# A nanobody against adenosylcobinamide kinase

The target is adenosylcobinamide kinase from Companilactobacillus, possibly a single domain of the protein. Its binding site combines helices bearing aromatic and aliphatic side chains with neighboring loops that carry polar and charged groups.

Target sequence: MEHLIMVTGGSRSGKSEFAENLYSRDQSVCYIATGMVDRSDAEMTDRINKHQQRRSSQWSTEERYQDLAGFLNRSSDQYFLLDDATNMITNLFFDWVNHQIKDTDQSFDQFVEQMTSSQIDEVTSLIIQQWSHLLAVASRREKKLVIVTNEVGLGIVPATKLSRVLRDIYGSANKLIAHRSDQVWFVISGISQKIK

Starting nanobody: QVQLVESGGGLVQAGGSLRLSCAASGYTSRLLSMGWYRQAPGKERELVAGISFVFGETYYADSVKGRFTISRDNAKNTVYLQMNSLKPEDTAVYYCAAGYLPSPNYSYWGQGTQVTVSS

Here is the predicted structure of the unmutated complex.
């Protein structure tokens, strides 16, 4: 039984639309939006994103990036679309950095620039554990989960350490998600290809 | 917080060019993407161009591909939109946007700059 499906590709490749179309309009799907960071200015961005996501009235929306494993475990829904893994990882990383600096005089920039390999490995492991737990719950509860990600292997090297650290974490998470998924789809320019 | 200030709008004849600038100030260290939206009277705001700081990707709406170019000056936290071969249909208020996510999911918006293309 196919429980886990990964949909990956570049930004604006059509991957979110493809992922949505893996479900029929008659299914009750829980859409997990992981990209809510700041409520004060999010209304314009949300209206654009939610317009795209309002194609079926039977779908519900859960704005969440923390404790997704617990959420899936408690939910009565059987069908989920997670949009997307990159935003979840970004938000978890920012939370971790902010926790590290909250009782210090360090700025976010200073902390990230001074991160050691050991600290990078630590936060990477914590984020990967969150993913491993989520995927395990989805399988154990026999829930279908479609996961949208961003492919990171074909881009240029980012100019900042923050961006390089994030890209490496995204890559590590993408490898785990792809390994655990029953299907992997690559979407480029609106064209999809199954690669697993 | 982050503040975004657009400049470079104005009136231009069809076929002409304009270059918009967006300067980001404040807490800019967490910005992972910036882009440009536009809104014509009576229409919904649409994404025109975007740039991801993490993926190194630039992105364009189909209606502007080949005519508009987004670029970034990392040293100045400034993003530009070079608009060539302008058409009356490009008339709109152009908004700079920025966010803490590497894809177009923007938390901060500028006040907008008017671009008017006469025929």
């Amino acid at each position: 039984m196919e429980h886990l499906i990964m949909v990956t590709g570049g930004s604006r490749s059509g991957k979110s639309e493809f992922a949505e179309n893996l479900y029929s309009r008659d299914q009750s799907v829980c859409y997990i939006a992981t990209g809510m960071v700041d409520r004060s200015d999010a209304e314009m961005t949300d209206r654009i994103n939610k317009h795209q996501q309002r194609r079926s009235s039977q779908w519900s929306t859960e704005e969440r990036y923390q404790d997704l494993a617990g959420f899936l475990n408690r939910s009565s829904d059987q069908y989920f679309l997670l949009d997307d893994a990159t935003n979840m990882i970004t938000n978890l990383f920012f939370d971790w950095v902010n926790h590290q600096i909250k009782d210090t005089d360090q700025s976010f920039d200073q902390f990230v620039e001074q991160m050691t390999s050991s600290q990078i490995d630590e936060v990477t492991s914590l984020i990967i554990q969150q993913w491993s737990h989520l995927l395990a719950v989805a399988s154990r509860r026999e829930k279908k989960l479609v996961i949208v990600t961003n492919e990171v292997g074909l881009g240029i090297v980012p100019a900042t350490k923050l961006s390089r650290v994030l890209r490496d974490i995204y890559g590590s998470a993408n490898k785990l998600i792809a390994h655990r998924s029953d299907q992997v789809w690559f979407v480029i320019s609106g064209i999809s290809q199954k690669i697993k | 917080q982050v503040q975004l200030v657009e400049s470079g709008g104005g009136l231009v004849q069809a076929g002409g060019s304009l270059r918009l600038s967006c300067a980001a100030s404040g807490y800019t260290s967490r910005l992972l993407s910036m882009g440009w939206y536009r809104q014509a009277p009576g229409k919904e705001r649409e994404l025109v161009a975007g740039i991801s700081f993490v993926f190194g990707e630039t992105y364009y709406a189909d209606s502007v591909k080949g005519r508009f170019t987004i670029s970034r000056d990392n040293a100045k936290n400034t993003v530009y939109l070079q608009m060539n071969s302008l058409k009356p249909e490009d008339t709109a208020v152009y908004y700079c946007a920025a966010g803490y996510l590497p894809s177009p999911n923007y938390s901060y918006w500028g006040q907008g700059t008017q671009v008017t293309v006469s025929s």

All structures and binding effects here are computed, not measured in a laboratory. Numbering runs sequentially along each chain and follows no antibody scheme. Each variant makes two swaps in the template, the best nanobody so far.

## Around the target's Arg12 and Phe94

The binder's Tyr59, in CDR2, packs against the target's Arg12 and hydrogen-bonds to it, while Pro104 in CDR3 has no steady partner. Is predicted binding worse or better with Y59F and P104R? Neither, so the template stays. Phe59 loses the hydrogen bond but lies against the target's Ser11 and Arg12, and Arg104 brings a like charge close to Arg12. These changes may be minor, or may cancel.

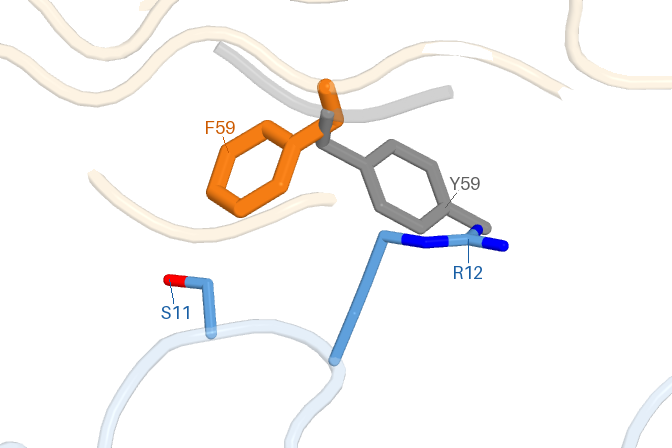
Y59F beside the target's Ser11 and Arg12, with the old side chain gray, the new one orange and target residues blue. In every panel, a dashed line is a polar contact in that particular model; the description keeps to bonds found in a majority of the models.

In CDR3, the binder's Tyr100 rests on the target's Phe94, and Pro104 is still free. Do Y100E and P104E give tighter or looser modelled binding? Tighter, and both swaps enter the template. Glu100 only grazes the target's Thr90 and Phe94, while Glu104 settles against Arg12. Pairing opposite charges is a plausible reason, though neither swap is tested alone.

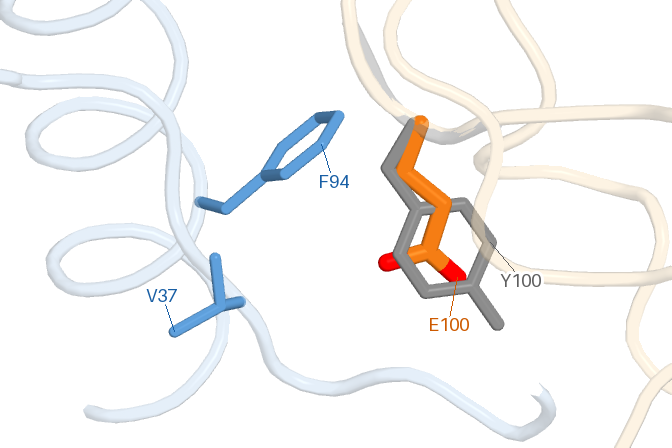
Y100E with the target's Val37 and Phe94.

The binder's Arg30, in CDR1, lies against the target's Phe94 and Phe108; Ser107 in CDR3 has no lasting contact. Do R30K and S107I damage predicted binding? They do, and both are dropped. Lys30 touches the same rings, and Ile107 reaches the target's Val37 and Asp38. Arginine's flat tip may suit aromatic rings better, or isoleucine may sit poorly beside an acid, but the contacts do not settle it.

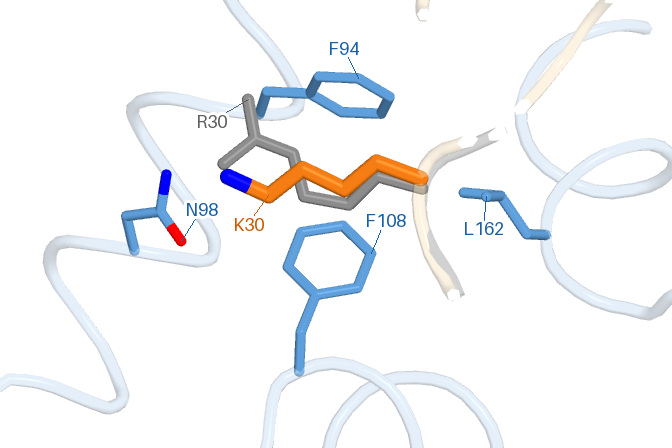
R30K among the target's Phe94, Asn98, Phe108 and Leu162.

## The edges of the site

Neither Tyr106 nor Ser107 of the binder holds a steady contact. Is computed binding worse or better with Y106Q and S107R? It is about the same, and the template stands. Gln106 remains free, while Arg107 meets the target's Asp38. An exposed charge pair may gain little because water already satisfies both partners.

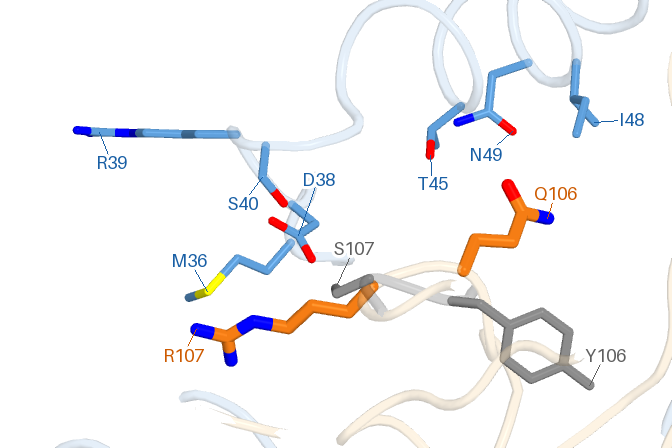
S107R and Y106Q near the target's Asp38, Arg39 and Thr45.

The binder's Ser29, in CDR1, hydrogen-bonds to the target's Asp109, and Tyr59 leans on Arg12. Should we expect tighter or looser binding after S29F and Y59W? Neither, really, so the pair is set aside. Phe29 touches Asp109 without the hydrogen bond, and Trp59 covers both Ser11 and Arg12 of the target. A loss at one position could be masking a gain at the other.

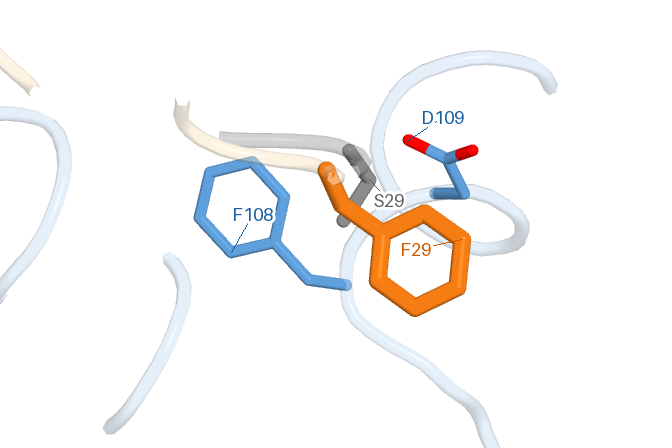
S29F beside the target's Phe108 and Asp109.

## The CDR2 and CDR3 contact patches

Now Y59W is paired with L101F. The binder's Tyr59 contacts the target's Arg12, and Leu101 in CDR3 fits against Gly35, Asn87 and Thr90. Does this variant damage predicted binding? No, binding improves, and it becomes the template. Trp59 again spans the target's Ser11 and Arg12, Phe101 extends to Asn91, and the binder's Asn105 gains a hydrogen bond to the target's Gly35 backbone. The larger rings probably cover more surface, though their separate shares are unknown.

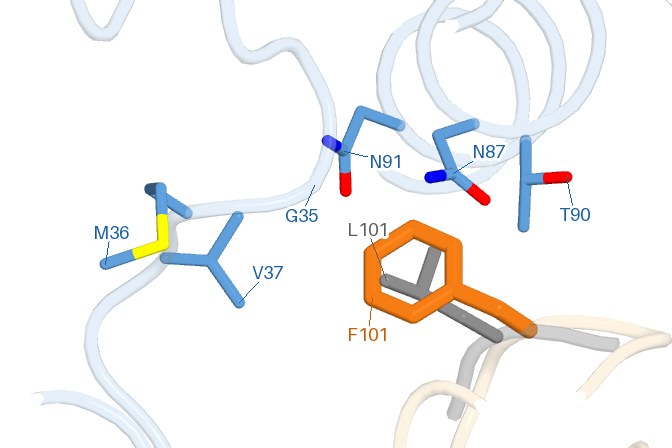
L101F with the target's Gly35, Asn87, Thr90 and Asn91.

In CDR2, the binder's Phe55 nestles among the target's Thr86, Asn150, Val152 and Tyr170, while Trp59 covers Ser11 and Arg12. Is modelled binding worse or better with F55Y and W59M? Worse, so neither is kept. Tyr55 hydrogen-bonds to the target's Thr86 and Asn150, and Met59 retains only Arg12. The new bonds may not repay the cost of taking a hydroxyl out of water, or the loss of tryptophan's broad face may dominate.

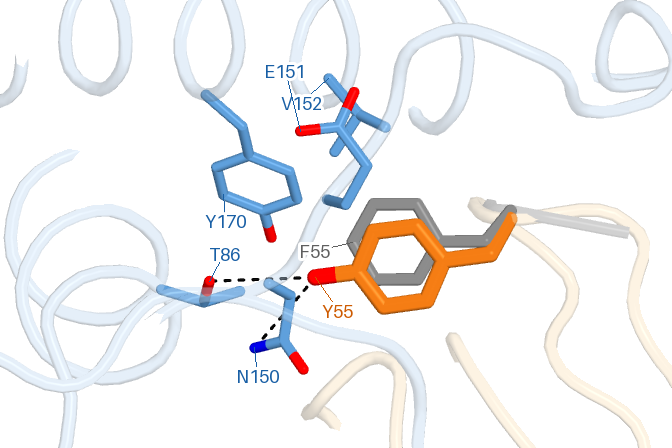
F55Y among the target's Thr86, Asn150, Val152 and Tyr170.

The binder's Val54, also in CDR2, sits against the target's Ser163, Arg167 and Tyr170; Glu100 brushes Thr90 and Phe94. Is binding predicted to be tighter or looser after V54F and E100S? Much looser, and the variant is discarded. No reliable bound arrangement emerges, so there are no new contacts to read. A ring too large for valine's space is a reasonable guess, but the lost charge could also matter.

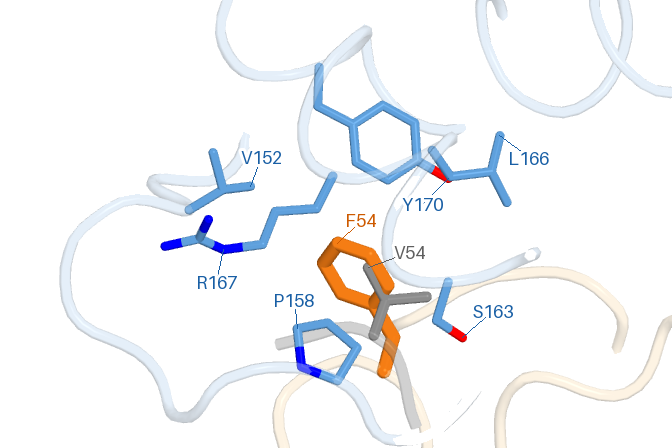
V54F with the target's Ser163, Leu166, Arg167 and Tyr170.

Return to the binder's Phe55, in its pocket by the target's Val152 and Tyr170, and to Ser107, which now touches Arg39. Do F55W and S107R damage computed binding? No, it holds steady, and the template is unchanged. Trp55 keeps the pocket contacts and adds a backbone hydrogen bond with the target's Ile156, while Arg107 lies on Val37. The pocket apparently accepts a larger ring, although contacts lost by the binder's Ser29 and Leu32 may offset any gain.

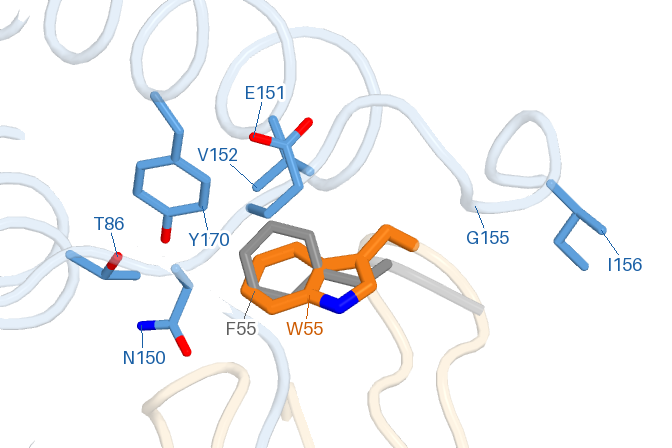
F55W with the target's Thr86, Asn150, Val152, Ile156 and Tyr170.

The binder's Phe55 still fills that pocket, and Phe101 covers the target's Gly35, Asn87, Thr90 and Asn91. Is predicted binding worse or better with F55L and F101L? Better, and both leucines join the template. Leu55 touches only the target's Asn150 and Tyr170, and Leu101 gives up Asn91. Meanwhile the binder's Val54 trades the target's Arg167 for Leu166, and Pro102 gains Thr90. Smaller side chains may let the loops seat more comfortably. Since position 101 is back to its starting residue, the earlier gain evidently need not depend on Phe101.

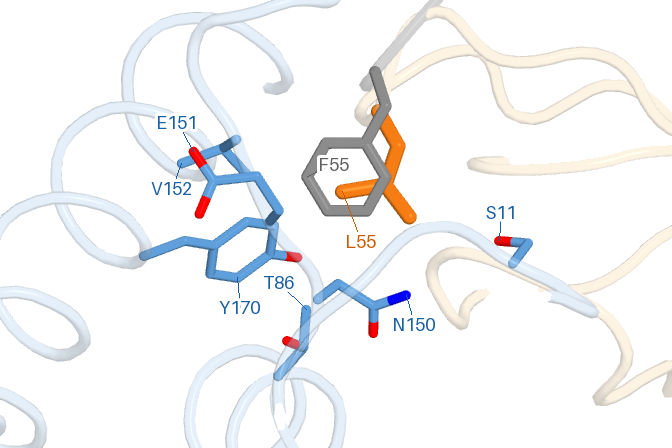
F55L among the target's Thr86, Asn150, Val152 and Tyr170.

The binder's Ser29 touches the target's Asp109, and Leu101 rests on Gly35, Asn87 and Thr90. Do S29K and L101T make modelled binding tighter or looser? Far looser, so the template is retained. Lys29 still meets Asp109, but Thr101 hardly reaches leucine's partners. A short, polar side chain probably leaves this patch underfilled, although the lysine cannot be cleared of blame.

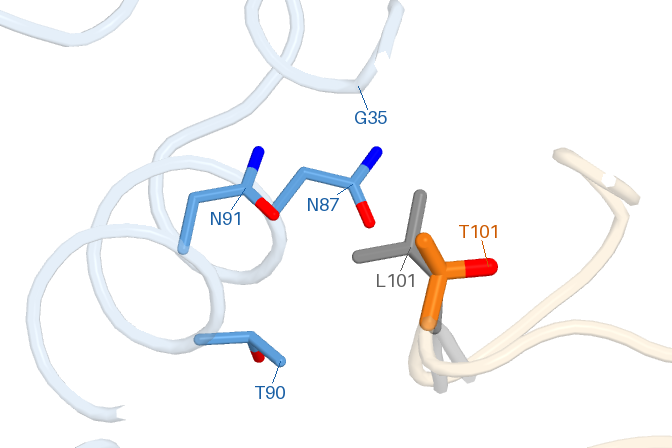
L101T with the target's Gly35, Asn87, Thr90 and Asn91.

## CDR1 and the target's helices

The binder's Leu32 packs into a hydrophobic cluster of the target's Phe94, Leu162 and Leu166. Asn105, in CDR3, only skims the target's Gly35, Met44, Arg47 and Asn87. Do L32Y and N105L damage predicted binding? Severely, and they are rejected. The model finds no convincing placement for the nanobody. Tyrosine may crowd a cluster that suits leucine, though Leu105 could also disturb its own loop.

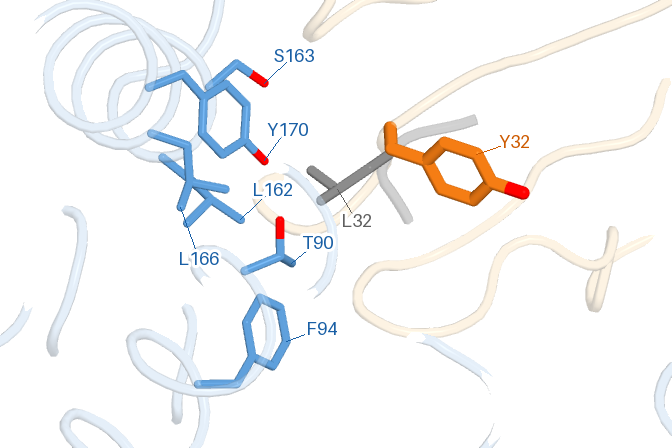
L32Y with the target's Phe94, Leu162, Leu166 and Tyr170.

At the rim, the binder's Ser29 lies on the target's Asp109, and Ser107 makes slight contact with Asp41. Is computed binding worse or better with S29Y and S107G? Essentially unchanged, so neither is adopted. Tyr29 spreads over the target's Phe108, Asp109, Val112, Glu113 and Leu162 and hydrogen-bonds to Glu113, while Gly107 grazes Asp38 and Asp41. The binder's Glu104 and Trp109 lose their hydrogen bonds to the target's Arg47 and Asp41, which may cancel the added packing.

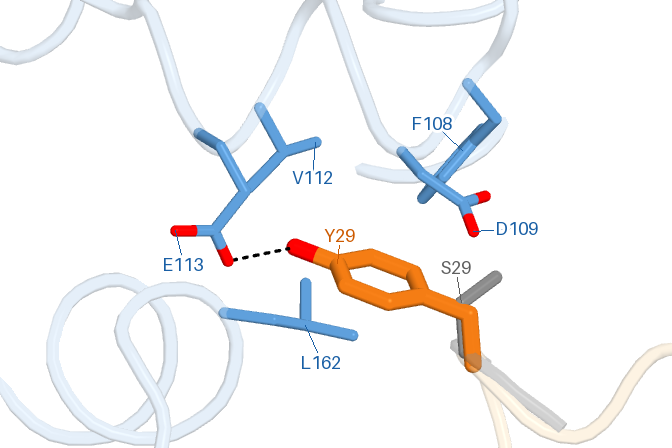
S29Y with the target's Phe108, Asp109, Val112, Glu113 and Leu162.

## From the target's Ser11 loop to Thr90

The binder's Glu57, in CDR2, hydrogen-bonds to both the backbone and side chain of the target's Ser11, which Ser103 in CDR3 touches lightly. Should we expect tighter or looser binding after E57K and S103L? Much looser, and the template stays. The complex has no dependable predicted arrangement. Lysine cannot accept hydrogen bonds as glutamate does, and it brings positive charge toward the target's Arg12, so it is a likely culprit, though Leu103 may contribute.

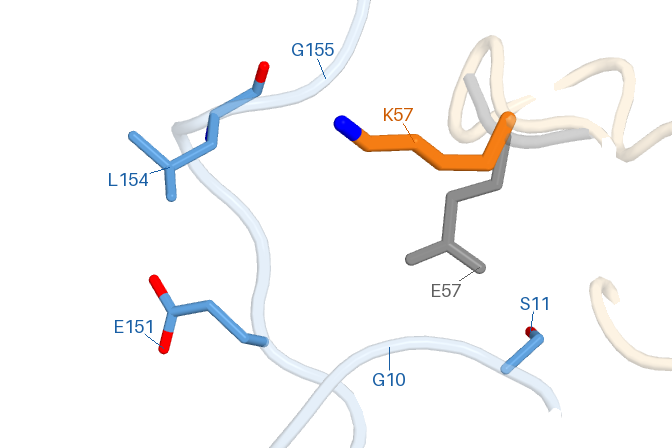
E57K overlaid on the template's pose, near the target's Gly10, Ser11 and Glu151.

The binder's Leu32 sits among the target's Phe94, Leu162 and Leu166, while Phe53 in CDR2 just reaches Pro158 and Ser163. Do L32D and F53L damage modelled binding? Badly, and both are dropped. Again the nanobody cannot be placed with confidence. Burying a charge among hydrophobic side chains is usually costly, which points to Asp32 without excluding Leu53.

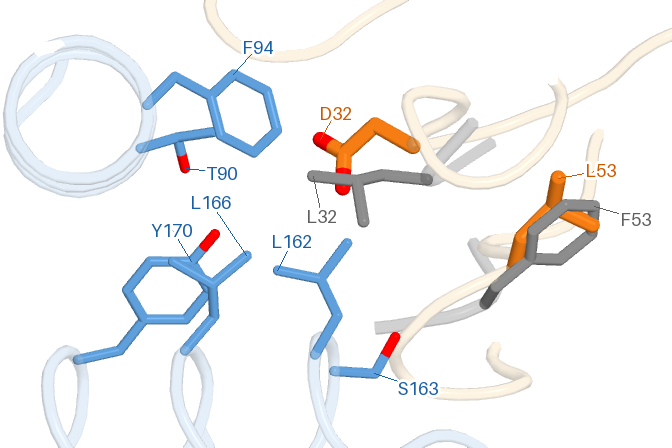
L32D and F53L overlaid on the template's pose, with the target's Phe94, Leu162, Ser163 and Leu166.

Two binder residues make only glancing contacts: Glu100 with the target's Thr90 and Phe94, and Ser103 with Ser11. Is predicted binding worse or better with E100I and S103K? Far worse, so neither carries forward. Ile100 packs against the target's Phe94, and Lys103 meets Ser11 and hydrogen-bonds to Asn150, but it also approaches the target's Lys15. Repulsion between the lysines may outweigh the new contacts, and removing Glu100 makes the binder more positive still.

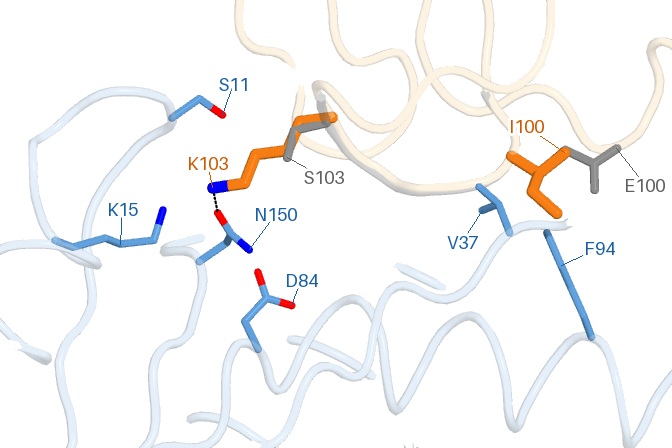
S103K and E100I with the target's Ser11, Lys15, Phe94 and Asn150.

In CDR3, the binder's Leu101 covers the target's Gly35, Asn87 and Thr90, and Pro102 lies against Thr86, Thr90 and Tyr170. Is computed binding tighter or looser after L101P and P102D? Far looser, and the template remains. No trustworthy complex is obtained. Moving the proline probably reshapes the loop, while aspartate puts a charge where a nonpolar ring used to pack.

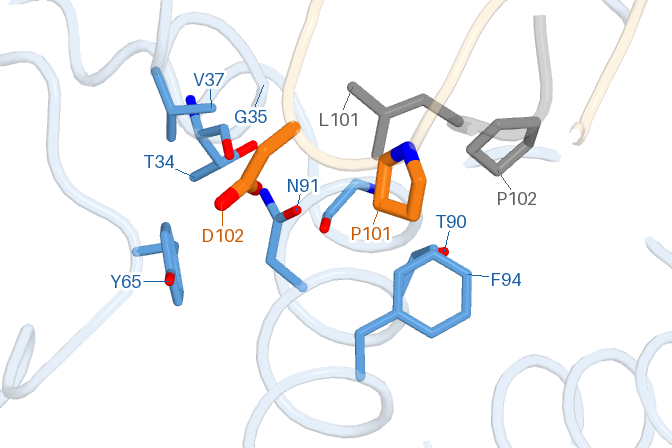
L101P and P102D overlaid on the template's pose, with the target's Gly35, Asn87, Thr90 and Asn91.

The binder's Leu101 has the same partners, and Tyr106 brushes the target's Met44. Do L101R and Y106N damage predicted binding? Greatly, and the variant is set aside. Arg101 hydrogen-bonds to the target's Asn91 and lies on Phe94, while Asn106 skims Asp41. The whole nanobody shifts, parting its Glu104 from the target's Arg12 and breaking Trp109's hydrogen bond to Asp41. A long, charged side chain probably cannot occupy leucine's place.

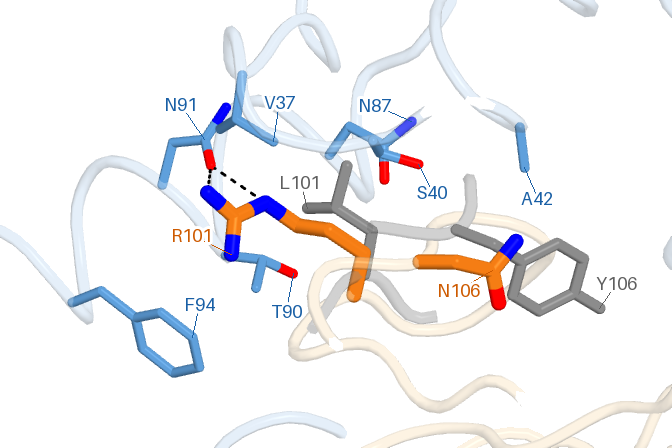
L101R and Y106N with the target's Asn87, Thr90, Asn91 and Phe94.

## The whole interface

The best design carries F55L, Y59W, Y100E and P104E. It is predicted to bind far better than the starting nanobody, with a confidently modelled interface.

Its sequence: QVQLVESGGGLVQAGGSLRLSCAASGYTSRLLSMGWYRQAPGKERELVAGISFVLGETWYADSVKGRFTISRDNAKNTVYLQMNSLKPEDTAVYYCAAGELPSENYSYWGQGTQVTVSS

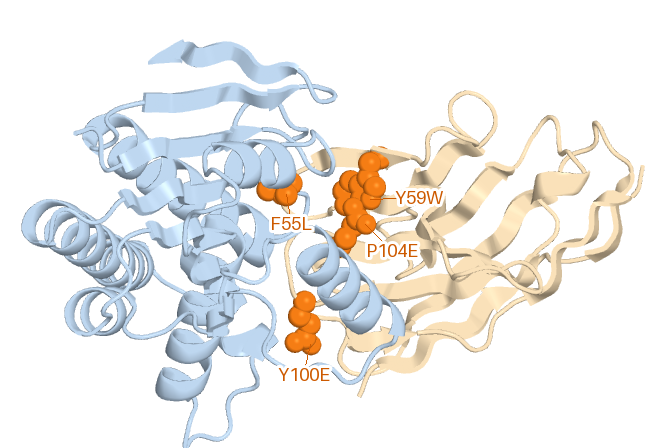
The final complex, with the target pale blue, the binder pale orange and side chains that differ from the start as orange spheres.

What does this target want from a binder? Against its helices, the predictions favor compact nonpolar side chains: the binder's Leu32 on Phe94, Leu162 and Leu166, with Val54, Leu55 and Pro102 gathered around the target's Tyr170. The binder's Leu101 covers the patch by the target's Thr90, and Arg30 lies on its Phe94 and Phe108.

At the target's Ser11 and Arg12, they favor acids and a broad aromatic face. The binder's Glu57 hydrogen-bonds to Ser11, Glu104 forms a salt bridge with Arg12, and Trp59 covers both. Glu100 is retained but has no clear contact role, and binder positions 29 and 107 seem comparatively tolerant.

Because the swaps come in pairs, the warnings are inferences. The predictions disfavor large rings at binder positions 32 and 54, charges at 32, 101 and 102, short side chains at 101, and lysine at 57 or 103. Throughout, they appear to reward a good fit more than extra contacts or hydrogen bonds.